# Side-chain requirements for a nanobody against a DUF6894 protein

A site that mixes acidic and nonpolar residues poses a double problem: a binder must cover the hydrophobic surface while leaving the neighbouring carboxylates either solvated or paired with polar partners. The DUF6894 domain-containing protein of the Rhizobium/Agrobacterium group presents such a site, assembled from helix, strand and loop residues.

Target sequence: MARYFFDLINGDGPVRDNEGQEISTREEISREVSRILSDIAREEFPERGKGAISIEVRNEHGQPVFTGRLSFQTQWHDEPEL

Starting nanobody: QVQLQESGGGLVQPGSSLRLSCAASGFYIKYFNLHWVRQAPGKGPEWVSIINPQGGETNYATSVKGRFSISRDNPSKTLYLQMNSLRPEDSAVYYCARRKRSFLPVDLDYLPKYRGQGTQVTVSS

A model of the two together, with the target as the first chain:
């Protein structure tokens, strides 16, 4: 079990996680990143057609060990003339 | 779901201190700016203070600067407002709030969507 830090990166600039969490497995890191991204995306993704958020996970030595990225894009297509 | 619950209000005399608390749940508090907003009877909402996610950057409305202090404890999911040198004009219902992240202008014509039930502060002689 070691402590990992889950930094948020979005259009507002980075939000550093100074608290961290004790985690035992890579699968737990991946699940936590997915949970964080999903929770933030539910309220933050714009109605304007695109956005992106990332979580960068650091170990106790400050080294990056995992990254998750969630992006949202929409595009209208022209309707064909009949 | 986002939940916020304020406490610590009361009836006090001018010059007194109060400490408000806000318990937060249902979201990752450590990623959000948090705010105090107040509303006096018959008046529109007034923004009071903001604190950034890490707690190191704060700002205050001019009317309270130097008297009020915002703080947060992310492990306990709690936001605080220390109010010193209270005045009758500080009487209001105080709300802690989470706003949408910075994609939209701050609009204080209405109480924030993500807020608690409020705690009443009354300062009278």
């Amino acid at each position: 079990m070691a402590r990992y830090f889950f930094d948020l990166i979005n259009g507002d600039g980075p939000v550093r996680d100074n608290e961290g969490q004790e985690i035992s497995t890579r699968e737990e890191i991946s699940r936590e990143v997915s949970r964080i991204l999903s929770d933030i995306a539910r309220e933050e993704f714009p109605e304007r057609g695109k956005g992106a958020i990332s979580i960068e996970v650091r170990n106790e030595h400050g080294q990056p060990v995992f990254t998750g990225r969630l992006s949202f894009q929409t595009q209208w297509h022209d309707e064909p003339e009949l | 779901q986002v939940q916020l619950q304020e406490s610590g209000g009361g009836l006090v005399q001018p010059g007194s201190s109060l400490r408000l608390s806000c318990a937060a749940s249902g979201f990752y508090i450590k990623y959000f700016n948090l705010h105090w907003v107040r509303q006096a009877p018959g008046k529109g909402p007034e923004w009071v203070s903001i604190i950034n996610p890490q707690g190191g950057e704060t700002n205050y409305a001019t009317s309270v600067k130097g008297r009020f202090s915002i703080s947060r404890d992310n492990p306990s999911k709690t936001l605080y407002l220390q109010m010193n040198s209270l005045r009758p004009e500080d009487s209001a219902v105080y709300y802690c709030a989470r706003r949408k992240r910075s994609f939209l202008p701050v609009d204080l014509d209405y109480l924030p969507k993500y807020r608690g039930q409020g705690t009443q502060v009354t300062v009278s002689s």

Each candidate is made from the running best and compared with it. All structures and outcomes are computed predictions, untested by experiment. Numbering is sequential along each chain rather than by an antibody scheme, and residues belong to the binder unless assigned to the target.

## 1. Y28W

Swapped into the starting design, Y28W impairs predicted binding. Y28, in CDR1, lies against target helix residues R35, I36 and D39, whereas the tryptophan variant cannot be placed reliably. The larger ring may not fit along the helix.

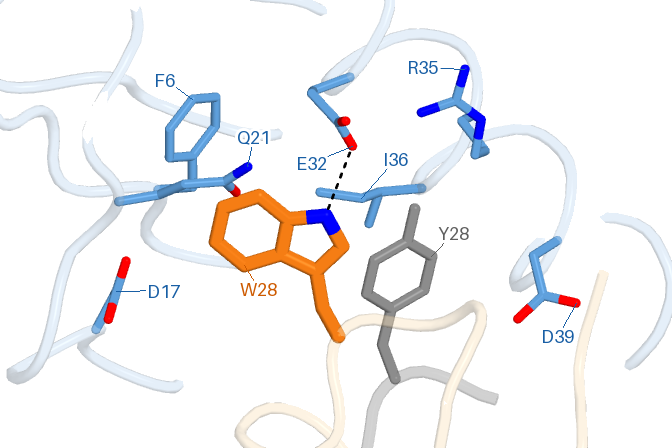
Y28W near target R35, I36 and D39, with the old side chain gray, the new one orange and target residues blue. These views use one predicted model apiece and draw its polar contacts as dashes; the discussion ignores those that don't recur across predictions.

## 2. L104R

Introducing L104R is expected to raise binding, and the edit is carried forward. Neither side chain holds a lasting target contact from this CDR3 position, so contacts do not explain the gain. Longer-range attraction to the acidic surface is one possibility.

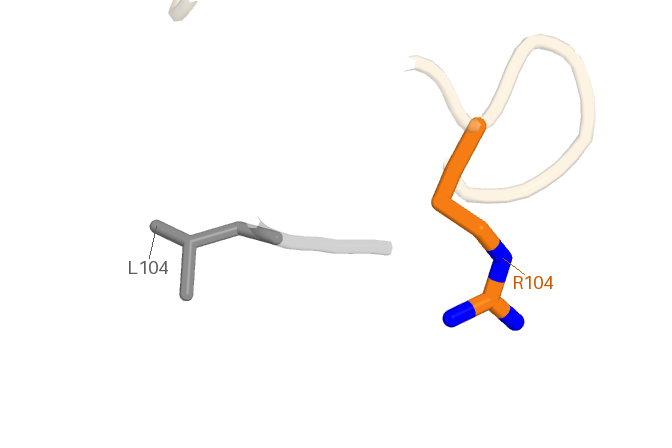
L104R, with the old binder overlaid on the new pose and no target residue close enough to draw.

## 3. F27L/R101Y

The modelled complex suggests that F27L/R101Y loosens binding. In CDR3, R101 hydrogen-bonds to target N10 and forms a salt bridge with target E44; tyrosine instead rests against target E44 and R48, with a backbone hydrogen bond to the former. Position 27 in CDR1 stays peripheral. The lost charge pair may matter, although K30 gains one with target E19, and the two edits cannot be separated.

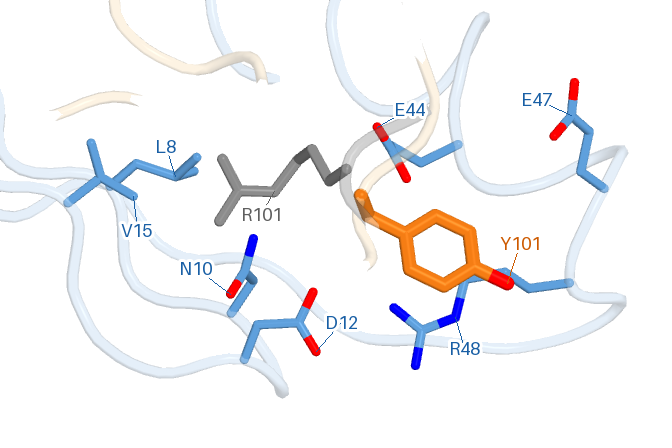
R101Y among target N10, E44 and R48.

## 4. R101S

Placed in the running best, R101S leaves predicted binding about the same and is not kept. Serine trades arginine's bonds to target N10 and E44 for a hydrogen bond to target D12. A positive charge thus appears dispensable here.

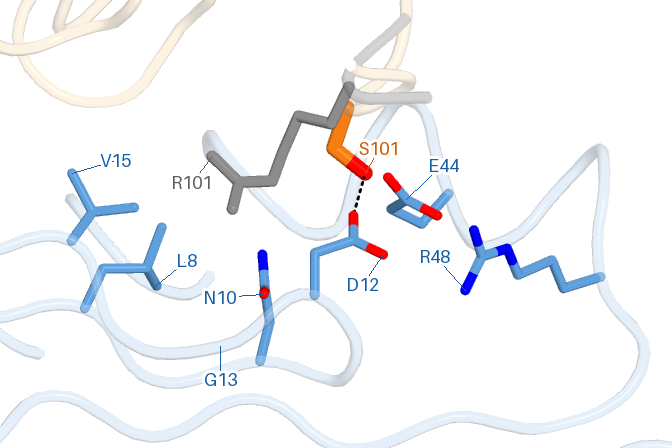
R101S beside target N10, D12 and E44.

## 5. K30E/Y31W

Introducing K30E/Y31W is predicted to lower binding sharply, and no dependable complex emerges. In CDR1, K30 pairs with target D17, which glutamate would probably repel. Y31 nestles among target L8, V15, I36 and I40 and hydrogen-bonds to the backbone of target F6, an arrangement for which tryptophan may be too bulky. Either edit could be responsible.

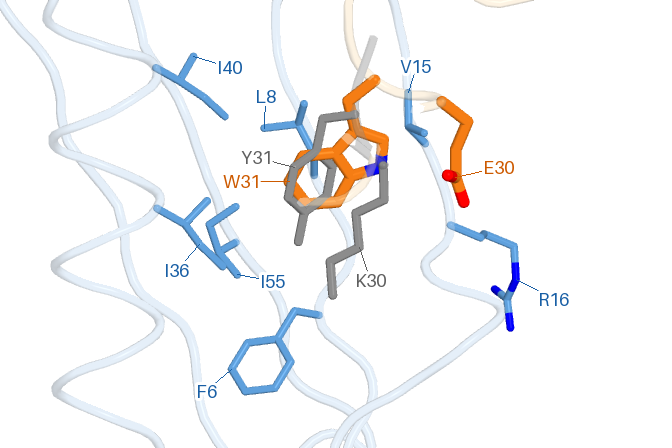
K30E/Y31W with target F6, L8, V15, I36 and I40.

## 6. F27T/Y31S

Modelling suggests that F27T/Y31S greatly loosens binding, leaving the binder's placement uncertain. F27 only grazes target D39, while Y31 spans strand, loop and helix residues. Serine retains a hydroxyl but lacks the ring's reach and nonpolar surface, a plausible cause that this pair does not isolate.

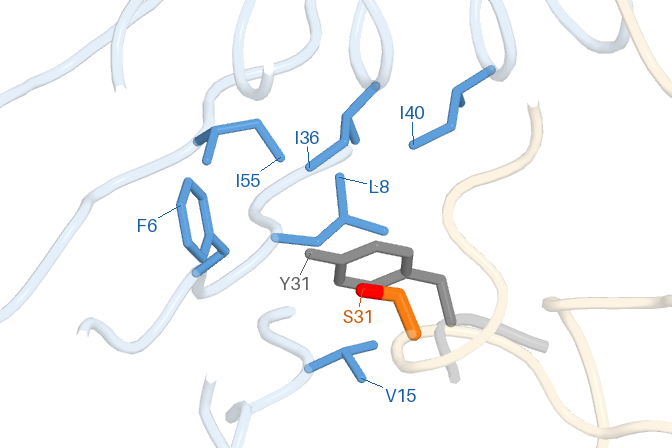
Y31S facing target F6, L8, I36 and I40.

## 7. P112L

Swapped into the running best, P112L does not appreciably alter predicted binding and is set aside. Neither residue engages the target steadily from this part of CDR3. Y31 loses its contact with target I40, at no evident cost.

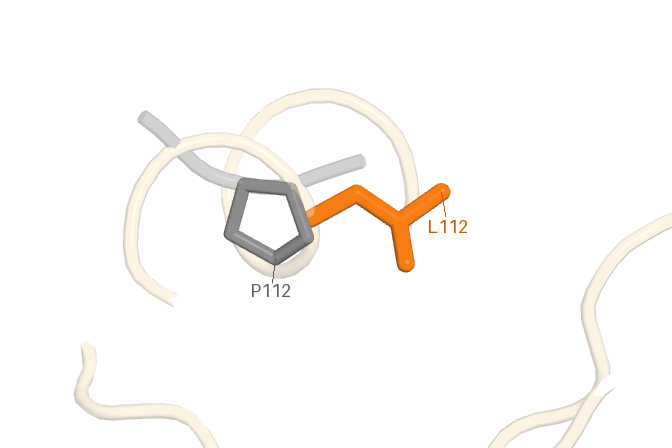
P112L, with no target residue near enough to show.

## 8. P53W

Introducing P53W is expected to lower binding substantially. P53, in CDR2, sits against target V15. Tryptophan reaches target R16 as well, but Q54 loses its hydrogen bond to that residue's backbone. The bulky ring probably displaces the loop, and a new salt bridge from K113 to target E47 does not compensate.

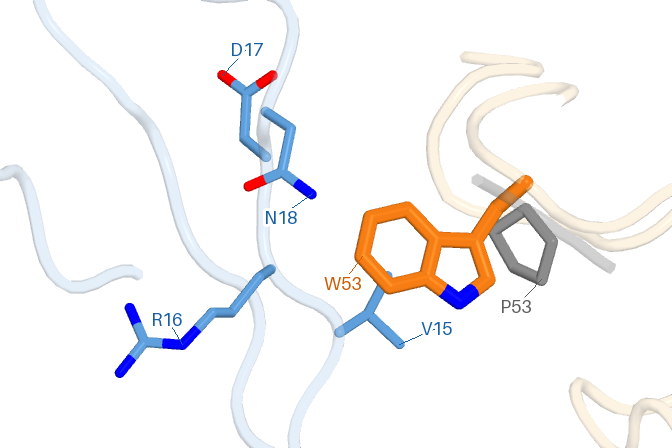
P53W alongside target V15, R16, D17 and N18.

## 9. F32Y/R99G

The modelled complex suggests that F32Y/R99G tightens binding, and both edits enter the running best. In CDR1, F32 brushes target I40; tyrosine extends this light contact to target D39 and E43, whose carboxylates may suit its hydroxyl. Position 99 has no persistent contact either way, though glycine could let CDR3 settle differently. K100 stops packing against target E47 and R101 loses its bond to target N10, so the contacts give no clear explanation.

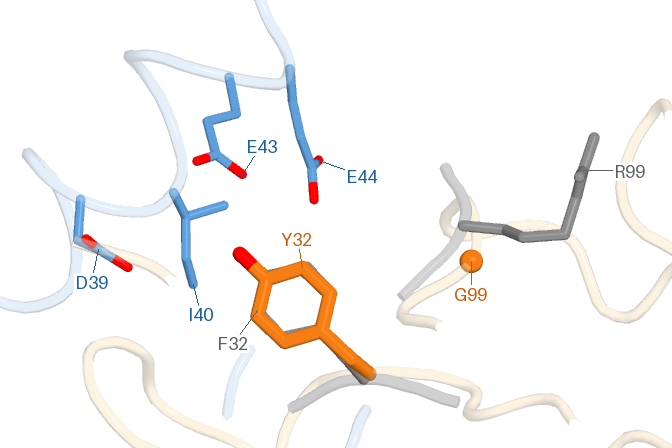
F32Y/R99G near target D39, I40, E43 and E44.

## 10. Y28H/Y31H

Built into the running best, Y28H/Y31H severely impairs predicted binding, with no reliable docking. Beforehand, Y28 hydrogen-bonds to target E32 and leans on target I36 and D39, while Y31 covers the hydrophobic patch. The smaller, more polar histidines probably cannot fill both roles.

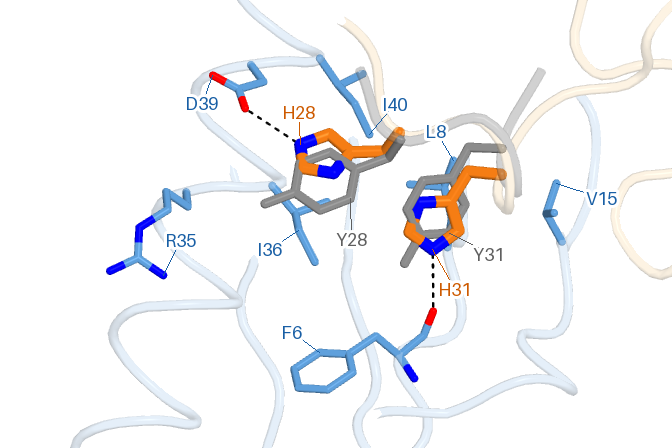
Y28H/Y31H with target F6, L8, I36 and D39.

## 11. Y28H/Y31W

Introducing Y28H/Y31W is predicted to lower binding steeply. The two tyrosines' contacts, including hydrogen bonds to target E32 and F6, give way to an ill-defined complex. Aromatic character alone seems insufficient for this pair of positions.

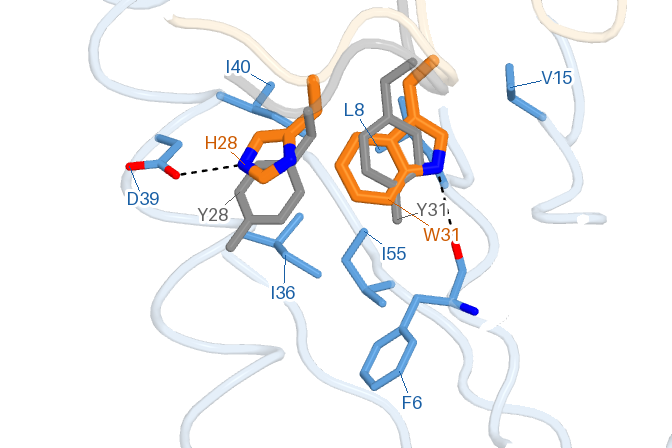
Y28H/Y31W with target F6, V15, I36 and D39.

## 12. R98F/R101K

The modelled complex suggests that R98F/R101K leaves binding essentially unchanged, and neither edit is retained. Lysine preserves arginine's contact with target D12 and salt bridge to target E44. Nearby in CDR3, phenylalanine replaces the salt bridge from R98 to target E43 with packing, which implies that this bridge is not essential.

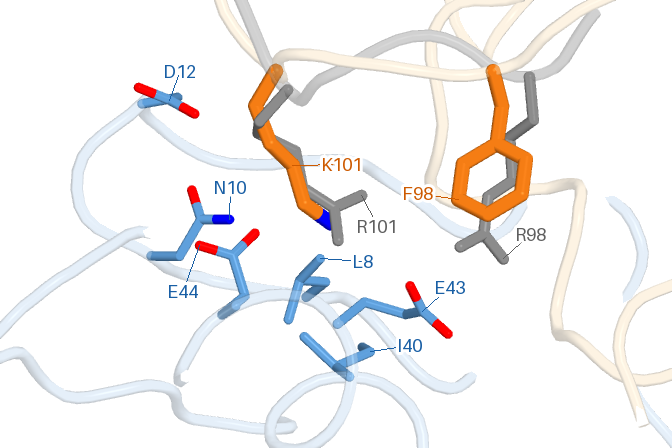
R98F/R101K beside target D12, E43 and E44.

## 13. K100R/R101N

Swapped into the running best, K100R/R101N makes little difference to predicted binding and is not adopted. R100 maintains lysine's salt bridge to target E47 but approaches the like charge of target R48. N101 gives up the bridge to target E44 and hydrogen-bonds to target D12, much as serine does. Gains and losses may balance.

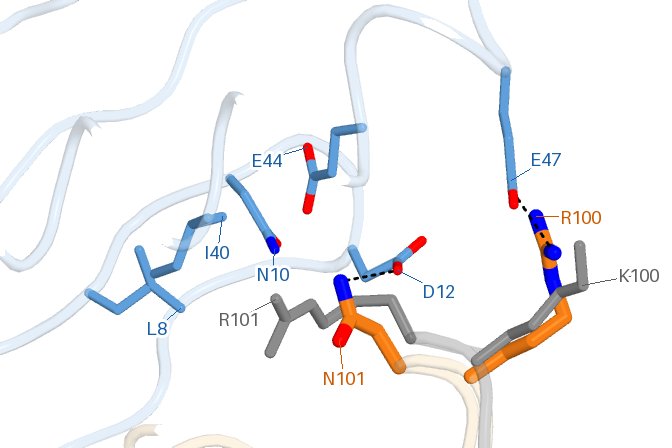
K100R/R101N near target D12, E44 and E47.

## 14. Y31H/Y32K

Introducing Y31H/Y32K is expected to lower binding greatly, and the model finds no convincing arrangement. Lysine might seem suited to target D39 and E43, which Y32 skims, but the pair removes two tyrosines from around target I40. Polar replacements probably serve that nonpolar surface poorly.

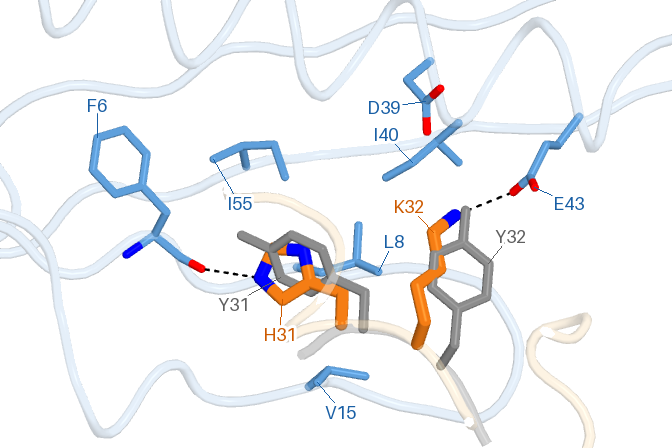
Y31H/Y32K with target F6, D39, I40 and E43.

## 15. R101T/P112L

The modelled complex suggests that R101T/P112L tightens binding, making it the running best. R101 touches target D12 and pairs with target E44. Threonine instead fits against target L8, I40 and E44, with side-chain and backbone hydrogen bonds to target N10 and E44. Its methyl and hydroxyl groups appear to match this boundary between nonpolar and polar surface. Position 112 still lacks a steady contact, and P112L alone is neutral in an earlier background, so threonine is the likelier cause.

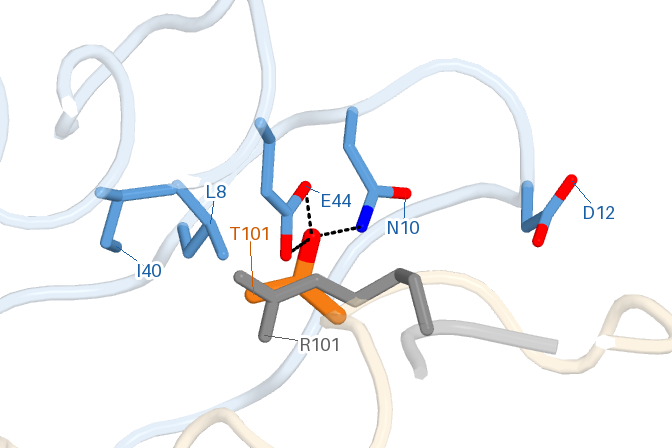
R101T among target L8, N10, I40 and E44.

## 16. Y32L/K100N

Placed in the running best, Y32L/K100N strongly impairs predicted binding. Leucine loses the packing that Y32 now makes against target I40 and scarcely reaches target E44. Asparagine exchanges the salt bridge from K100 to target E47 for contact with target E44. Lost ring surface and lost charge could both contribute.

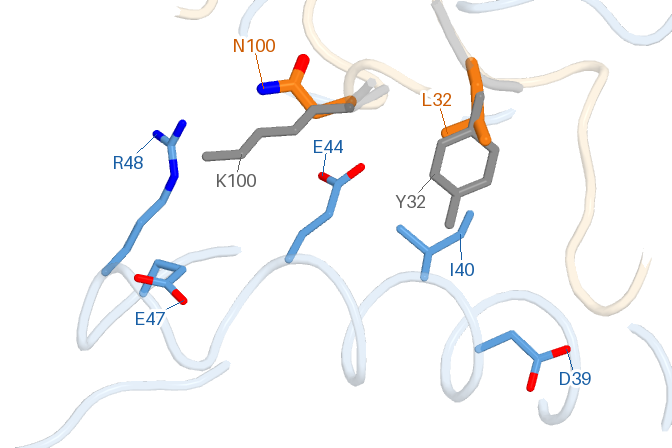
Y32L/K100N near target I40, E44 and E47.

## 17. P53F/Q54A

Introducing P53F/Q54A is predicted to lower binding. Phenylalanine keeps proline's contact with target V15, but alanine cannot reproduce the hydrogen bond from Q54 to the backbone of target R16. P53W loses the same bond, which hints at its value, although both candidates also enlarge position 53.

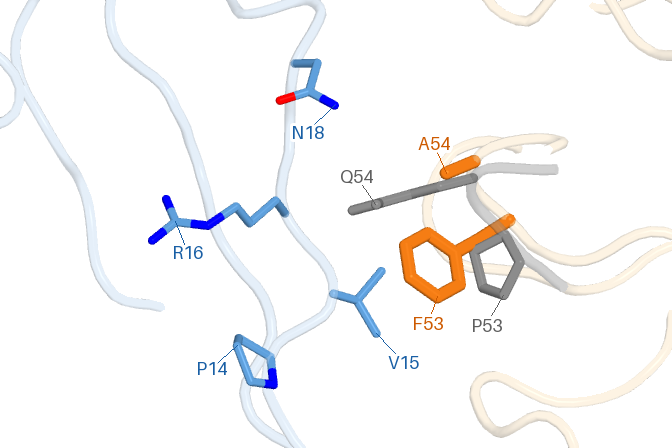
P53F/Q54A alongside target P14, V15, R16 and N18.

## 18. Y31L/Y32W

The modelled complex suggests that Y31L/Y32W loosens binding. Leucine still meets target L8, V15 and I36, but loses target I40 and the hydrogen bond to target F6. W32 covers target D39 as well as I40. CDR1 appears to shift: Y28 moves from target E32 and D39 to target F6 and D17, and K30 loses its salt bridge. Nonpolar contact alone may not hold the loop in register.

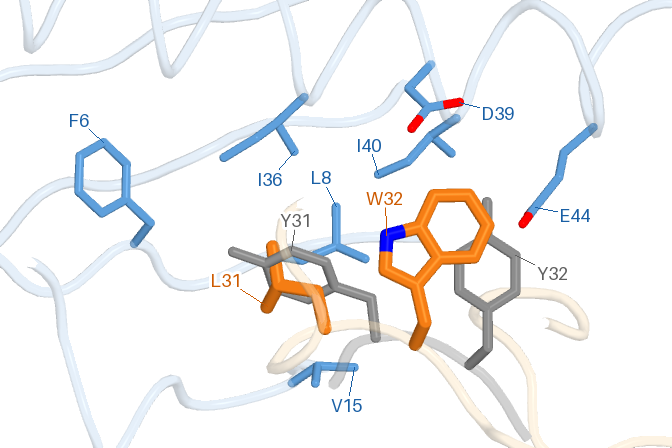
Y31L/Y32W with target F6, L8, D39 and I40.

## 19. S102R/Y110F

Swapped into the running best, S102R/Y110F boosts predicted binding, and both CDR3 edits are kept. S102 only skirts target N10 and D12; arginine lies against both and hydrogen-bonds to the backbone at target N10 and E44. F110 gives up tyrosine's contact with target E47. Arginine's reach and hydrogen-bond donors offer a plausible explanation, but neither edit is examined alone.

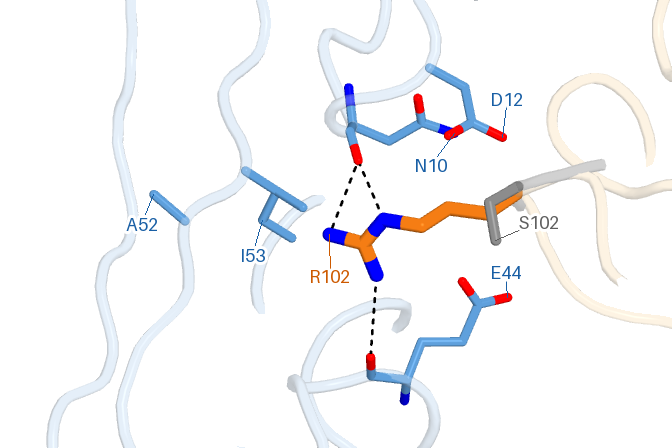
S102R among target N10, D12 and E44.

## The best design and what the target favors

Candidate 19 is the overall best. It carries F32Y/R99G/R101T/S102R/L104R/Y110F/P112L and is predicted to bind far better than the start, with a confidently modelled interface.

Final sequence: QVQLQESGGGLVQPGSSLRLSCAASGFYIKYYNLHWVRQAPGKGPEWVSIINPQGGETNYATSVKGRFSISRDNPSKTLYLQMNSLRPEDSAVYYCARGKTRFRPVDLDFLLKYRGQGTQVTVSS

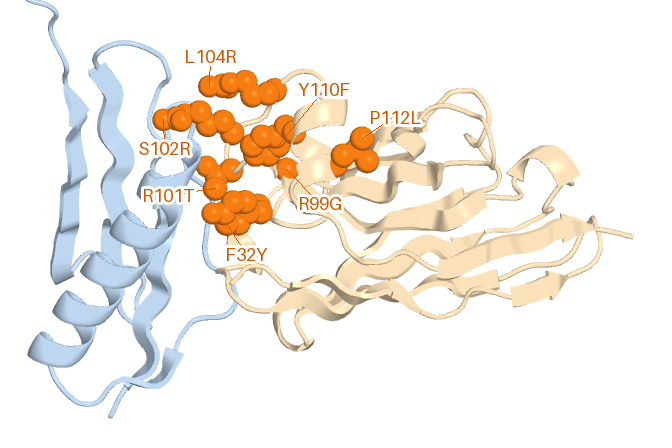
The final complex, with the target pale blue, the binder pale orange and side chains that differ from the start as orange spheres.

The predictions favor a CDR1 anchored by tyrosines: Y31 covering the hydrophobic patch while bonding to the backbone of target F6, and Y28 lying along the helix while bonding to target E32. K30 pairs with target D17, and tyrosine suits position 32. In CDR2, they favor compact P53 against target V15, with Q54 bonding to target R16 and N18.

In CDR3, the preferred combination is a small, branched hydrogen-bonding residue, T101, followed by the long donor R102, together engaging target N10 and E44. Basic residues complement the surrounding acids, with R98 pairing with target E43, K100 resting on target E44 and R104 ultimately pairing with target D12. Charge nevertheless appears negotiable at 98 and unnecessary at 101.

The predictions argue against replacing Y28 or Y31, placing large rings at 53, or removing the ring at 32 together with the charge at 100. An acid at 30 is also suspect. Despite the site's acidity, close fit and well-placed hydrogen bonds appear to matter more than maximizing salt bridges.